# Reading the interface between a minibinder and a peptidylprolyl isomerase

Target, a peptidylprolyl isomerase from the leotiomyceta fungi: MGVTKTTHQEGSGSIPKPGQTVTIEYSGYLKDTTKPDNKGKKFDSSVGRGDFVTRIGVGQVIKGWDEGVTTMKVGEKATLDITSDYAYGERGFTGHIPPNADLIFDVELKKVQ

Starting design, a 92-residue minibinder: ELSLREIIDEIEEAADIVLEYSKNPDDEYNRNAVKFGFMKLRRDIRRILKDAERLGATEKQIKTAEKLLEDLAANPFAFSEKRIRKYLKELQ

Structure prediction before any mutation:
Amino acid sequence: MGVTKTTHQEGSGSIPKPGQTVTIEYSGYLKDTTKPDNKGKKFDSSVGRGDFVTRIGVGQVIKGWDEGVTTMKVGEKATLDITSDYAYGERGFTGHIPPNADLIFDVELKKVQ
Amino acid sequence: ELSLREIIDEIEEAADIVLEYSKNPDDEYNRNAVKFGFMKLRRDIRRILKDAERLGATEKQIKTAEKLLEDLAANPFAFSEKRIRKYLKELQ
Repeated sequence: MGVTKTTHQEGSGSIPKPGQTVTIEYSGYLKDTTKPDNKGKKFDSSVGRGDFVTRIGVGQVIKGWDEGVTTMKVGEKATLDITSDYAYGERGFTGHIPPNADLIFDVELKKVQ
Repeated sequence: ELSLREIIDEIEEAADIVLEYSKNPDDEYNRNAVKFGFMKLRRDIRRILKDAERLGATEKQIKTAEKLLEDLAANPFAFSEKRIRKYLKELQ
């Protein structure tokens, strides 16, 4: 329900608090249970484009990130499995995210400031 | 593998999304659209700054990207459309 985190590499640092700035490397996929690791079409990624920097826990990103990333330690690599109501909802965003799209994100939390 | 021109085109498209959908922030669809556009916008602006030499970005383009990123960092719903449009033109 909402977001499920699966940790692939334990972090050792602090866990971000709401309002802190995080630096994240990510790859985002439409969820497709017919594919390995439930990863369908890759719709976005920071890999090769520079790390993503944002405030977390304050509604500047989708809810699944606000709730998922605030459970990660600096250095942690994890997969976030996010239901559509914690992502872009039943309407999606036309031309970019389909209606009712569940999402899979591979994320690495690199820094908290 | 995107060229500087392609990155700037993506920035302009993402900025259009943020500027249009931020006008009615009480609608959840509009808030989600702003989140989508904001994510792309900040990432691509930062890409210019990180890879400026490889991309062939001019000193003016670098300074403009810095100002744009600063304007967007404070509050994604409290920015000047006129100032953002001015910066977008200067990135050209």

The target's site is an aromatic pocket that includes Y26, F52 and W65. Around it lie Y88 and the loop carrying F93, H96 and I97, a charged edge with D44 and R49, and a strand bearing V53 and T54 near Q60. The binder lays its second helix across this surface.

Every verdict on binding here rests on a computed assessment of a predicted structure, so neither contacts nor outcomes are measurements.

## Helix 2, from the target's Y88 to its R49 loop

Problem: Binder N32 rests against target Y88. Is a gain, a loss or no change predicted from N32→F?

Solution: A large loss. The variant cannot be placed reliably on the target, so its contacts are unknown. A phenyl ring may be too bulky for the space that the small, polar asparagine occupies.

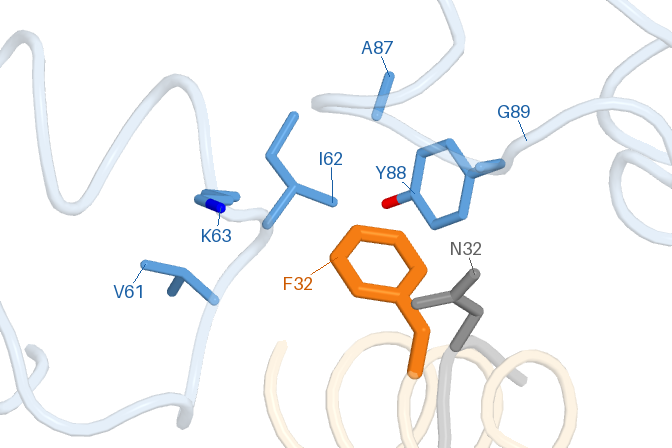
N32→F overlaid on the earlier pose near target A87, Y88 and G89, with the old side chain gray, the new one orange and target residues blue. These views use one predicted model apiece and draw its polar contacts as dashes; the text follows the consensus of the predictions, so the two can differ.

Problem: Binder N32 touches target Y88, F36 nestles among target Y88, F93, H96 and I97, and R47 meets target G48 and R49. Determine whether predicted binding rises after N32→H, F36→M and R47→A together.

Solution: No, it falls sharply, and no dependable bound arrangement emerges. Losing the ring at position 36 could matter, but the effects of these substitutions cannot be separated.

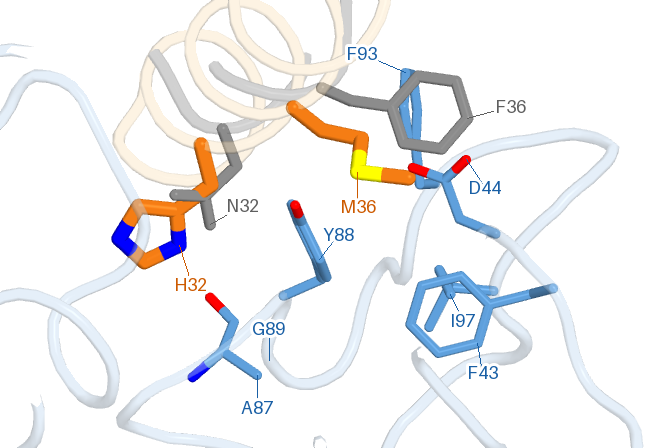
F36→M and N32→H beside target Y88, F93 and I97.

Problem: Binder R47 hydrogen-bonds to the backbone of target G48 and lies against target R49. Does R47→N alone make this a better binder in the prediction?

Solution: Yes, a far better one, now the best design so far. N47 hydrogen-bonds to both the backbone and side chain of target R49, while binder L2 and R42 pick up contacts with target R49 and F52, respectively. The neutral amide probably relieves repulsion between two arginines while offering a polar partner.

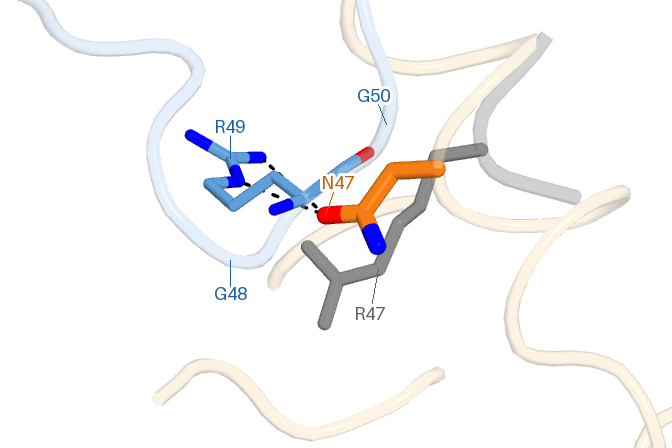
R47→N beside target G48, R49 and G50.

Problem: Binder A33 touches target F93, and N47 bonds to target R49. Binder R43 forms a salt bridge with target D44 and hydrogen bonds with target Y26 and S45. Do A33→M, R43→Y and N47→E make the design a weaker predicted binder?

Solution: Yes, far weaker, with no trustworthy model of the complex. Crowding at position 33 and removal of the salt bridge are plausible causes, though neither is tested alone.

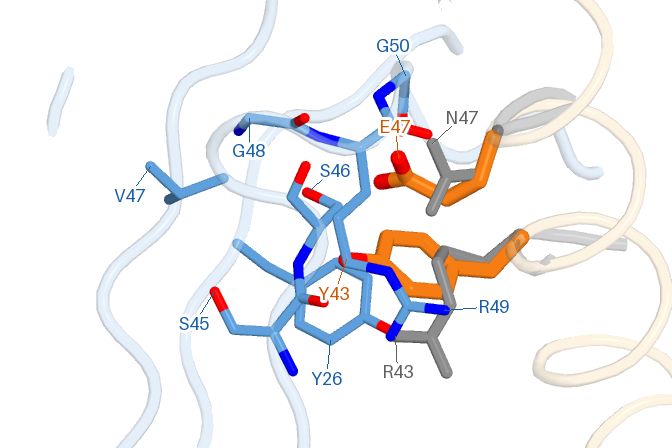
R43→Y and N47→E overlaid on the earlier pose near target Y26, S45 and R49.

## The target's F93 loop

Problem: The ring of binder F36 sits among target Y88, F93, H96 and I97. Should we expect a gain, a loss or no change from F36→A?

Solution: A large predicted loss, leaving the binder's placement uncertain. Alanine's methyl group presumably leaves empty a hydrophobic hollow that the ring fills.

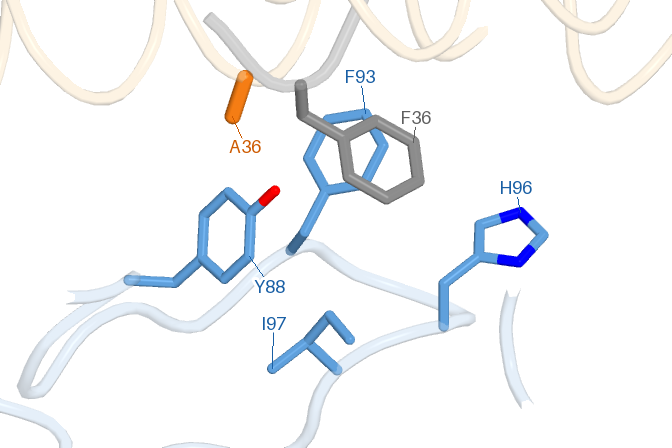
F36→A among target Y88, F93, H96 and I97.

Problem: Binder Y29 leans on target R91 and F93 and hydrogen-bonds to the backbone and side chain of target T94. Determine whether computed binding rises after Y29→F.

Solution: No, it falls. The ring still meets target R91 and F93, but the bonds to T94 vanish, and binder R42 loses touch with target F52. Phenylalanine lacks only tyrosine's hydroxyl, so that group likely helps secure this loop.

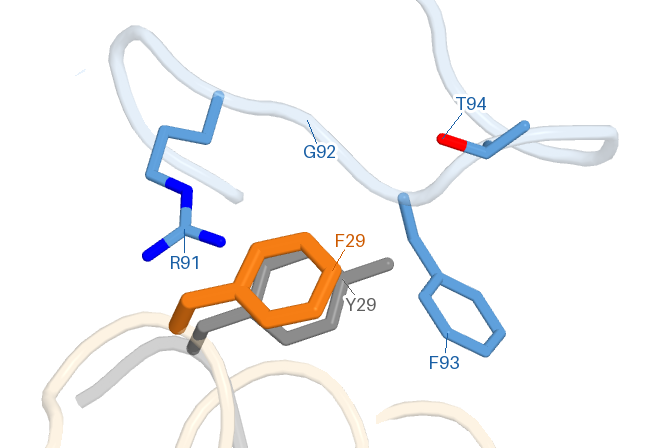
Y29→F beside target R91, G92, F93 and T94.

## The target's F52 strand and the binder's third helix

Problem: Binder R42 lies against target F52. Is R42→S predicted to make a better binder?

Solution: Yes, and S42 joins N47 in the best design so far. Serine still touches target F52, binder F38 now reaches it too, and binder K35 gains target Q60 and I62. Hydrogen bonds from binder R43 to target Y26 and from binder N47 to the target R49 backbone drop out. The shorter side chain may let its neighbors settle closer.

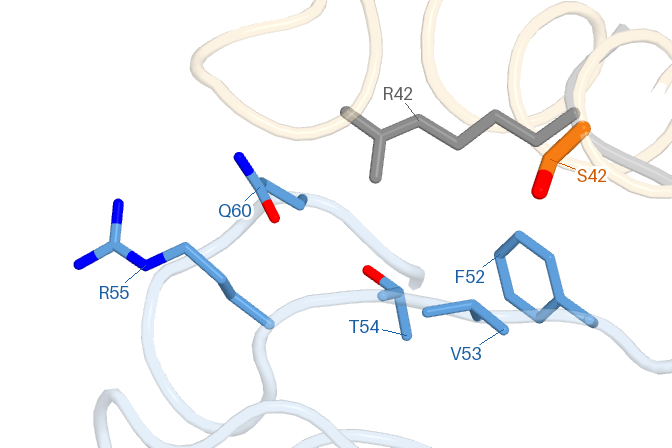
R42→S near target F52, V53 and T54.

Problem: Binder A73, in helix 3, only grazes target R55 and Q60. Does A73→V weaken modelled binding?

Solution: No, it strengthens it greatly in the model, and V73 is kept. Valine presses against target V53 and T54, and its backbone hydrogen-bonds to target Q60. Binder K50 also gains a salt bridge with target D51. The branched side chain seems to fill a gap that alanine cannot span.

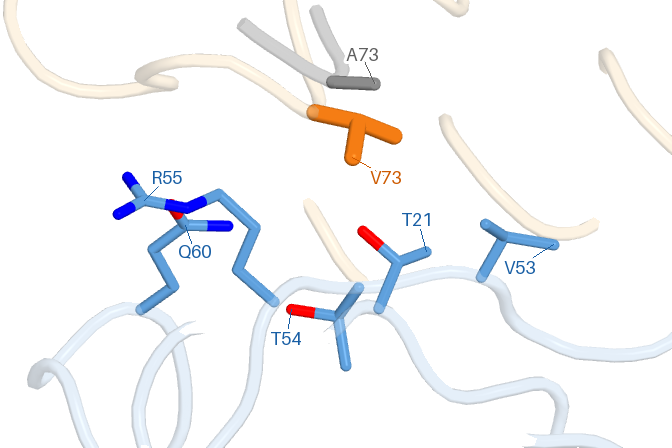
A73→V facing target V53, T54, R55 and Q60.

Problem: Next door, binder L72 makes no consistent contact with the target. Gain, loss or no change in predicted binding from L72→A?

Solution: Essentially no change, so L72 stays for now. Alanine merely brushes target Q60, which suggests that this position contributes little to the interface.

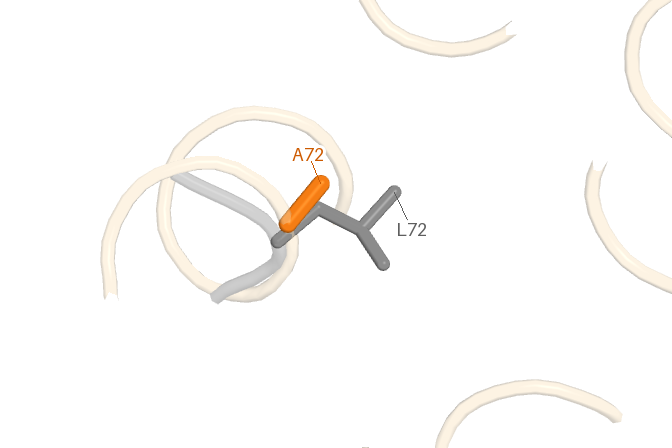
L72→A, with no target residue near enough to draw.

Problem: Binder F79, in a loop, also lacks a lasting target contact. Determine whether predicted binding rises after F79→M.

Solution: No, it stays about flat, and the best design so far is unchanged. Methionine finds no regular partner on the target either, which probably explains the indifference.

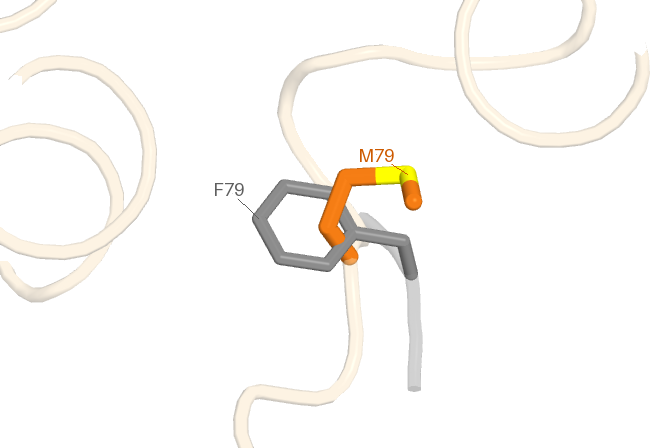
F79→M, with no target residue close enough to show.

## The aromatic pocket and its rim

Problem: Binder N32 sits early in helix 2, against target Y88. Does N32→P make a better predicted binder?

Solution: No, a far worse one. Proline still touches target Y88, but binder D27 loses its salt bridge to target R91, and binder Y29 its hydrogen bonds to target T94. Proline restricts the backbone and lacks an amide hydrogen, so it may distort the segment that positions those residues.

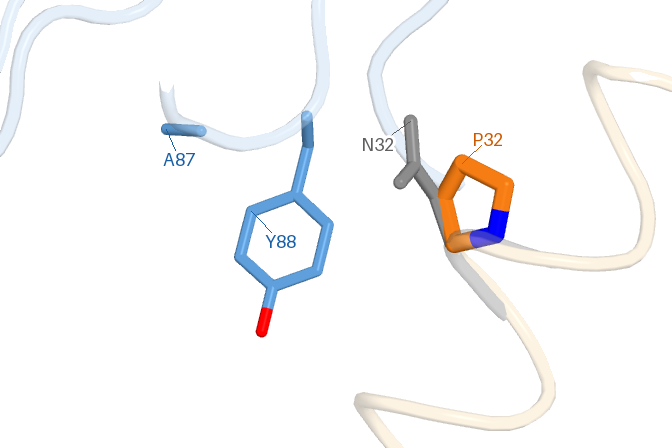
N32→P beside target A87 and Y88.

Problem: Binder F36 contacts target Y88, F93, H96 and I97, binder D44 pairs with target R49, and binder F77 skims target G59 and Q60. Are F36→L, D44→G and F77→N together expected to weaken binding?

Solution: Yes, predicted binding is weaker. L36 keeps target Y88 and H96 but loses F93 and I97, G44 gives up the salt bridge, and N77 just reaches target V58. Poorer packing, the missing charge and glycine's flexibility within a helix could all contribute.

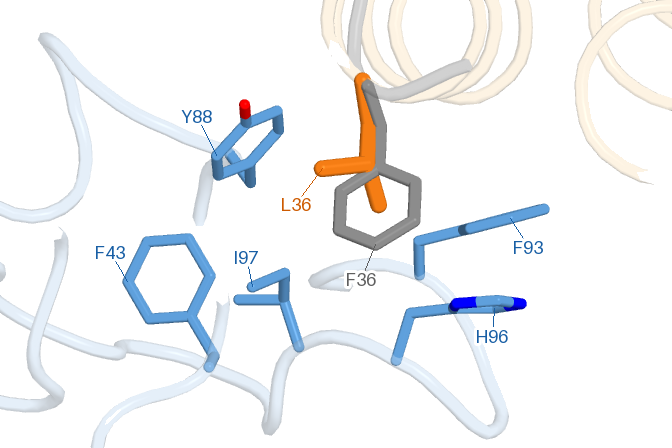
F36→L among target Y88, F93, H96 and I97.

Problem: Binder M39 extends to target Y26, F52 and W65. Does the prediction show a gain, a loss or no change from M39→S?

Solution: A loss. Of those partners, serine retains only F52, and binder K40 stops packing against target D44. A short, polar side chain appears less suited to this aromatic pocket than long, hydrophobic methionine.

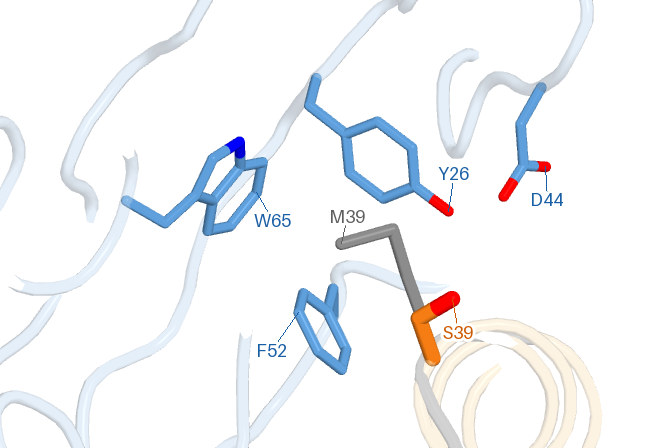
M39→S near target Y26, D44, F52 and W65.

Problem: Return to binder F36, surrounded by target Y88, F93, H96 and I97. Determine whether modelled binding rises after F36→W.

Solution: No, it holds roughly level, and F36 stays. Tryptophan keeps all these partners and adds target F43. The hollow apparently accepts either aromatic side chain, and an extra contact need not bring an advantage.

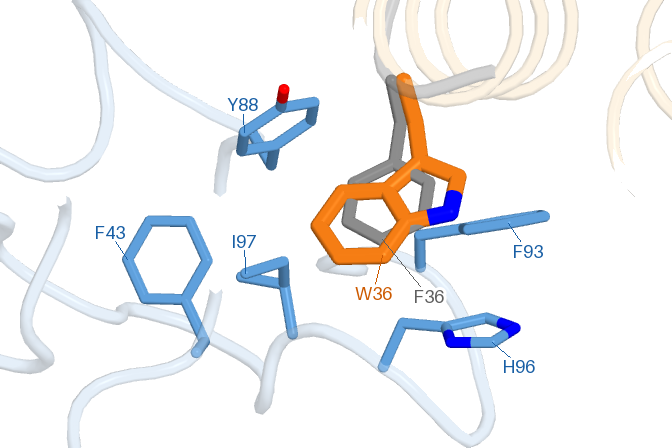
F36→W among target F43, Y88, F93, H96 and I97.

## The charged edge of the site

Problem: Binder R46 touches target G50 and V53 and hydrogen-bonds to the G50 backbone, while binder L72 and F79 have no stable target partners. Do R46→V, L72→A and F79→M make a better predicted binder?

Solution: Yes, they do, and all three are carried forward. V46 fits against target G50, D51 and V53, while A72 and M79 remain without steady contacts. Because the latter two substitutions each change little alone, R46→V is the likeliest contributor, although a joint effect is possible. Valine may offer compact packing with less positive charge near target R49.

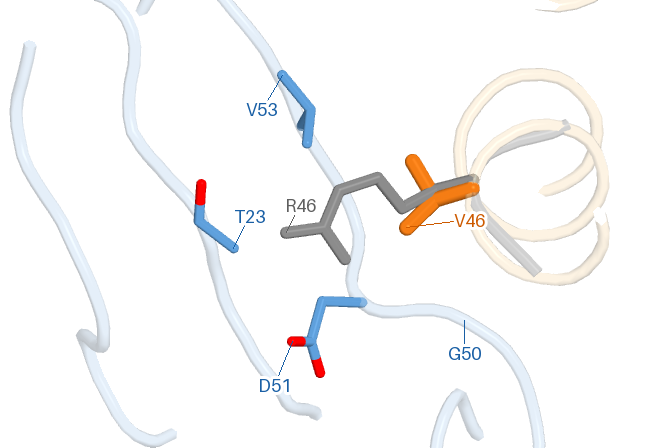
R46→V beside target G50, D51 and V53.

Problem: Binder K40 lies against target D44 and forms a salt bridge with it. Does K40→R make the design a weaker binder in the model?

Solution: No, predicted binding is about the same, and K40 is retained. Arginine preserves the salt bridge and adds a hydrogen bond to the backbone of target F43. Either positive side chain seems to serve.

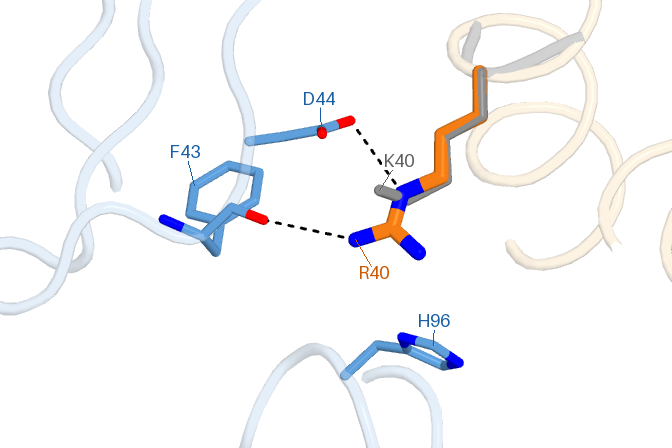
K40→R near target F43, D44 and H96.

## What this target wants from a binder

The best design overall carries R42→S, R46→V, R47→N, L72→A, A73→V and F79→M, and is predicted to bind far better than the start.

Its sequence: ELSLREIIDEIEEAADIVLEYSKNPDDEYNRNAVKFGFMKLSRDIVNILKDAERLGATEKQIKTAEKLLEDAVANPFAMSEKRIRKYLKELQ

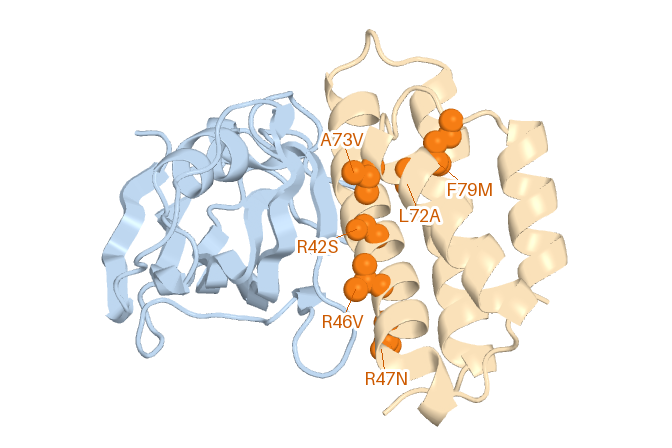
The whole final complex, with the target pale blue, the binder pale orange and side chains that differ from the start as orange spheres.

The predictions favor an interface carried by the binder's second helix. Position 36 suits phenylalanine or tryptophan against target Y88 and F93, and position 39 a long hydrophobic side chain reaching target Y26, F52 and W65. Tyrosine is preferred at 29, where its hydroxyl can bond to target T94, and asparagine at 32.

Around that core, the predictions favor compact side chains: serine at binder position 42, neutral asparagine at 47 beside target R49, valine at 73 against the target's strand, and probably valine at 46. Lysine or arginine at 40 can pair with target D44. Binder R43 pairs with it too, though its separate importance is untested. Binder positions 72 and 79 tolerate the substitutions tried.

The computed results argue against phenylalanine or proline at binder position 32, small side chains at 36 or 39, removing the hydroxyl at 29, and arginine at 42 or 47.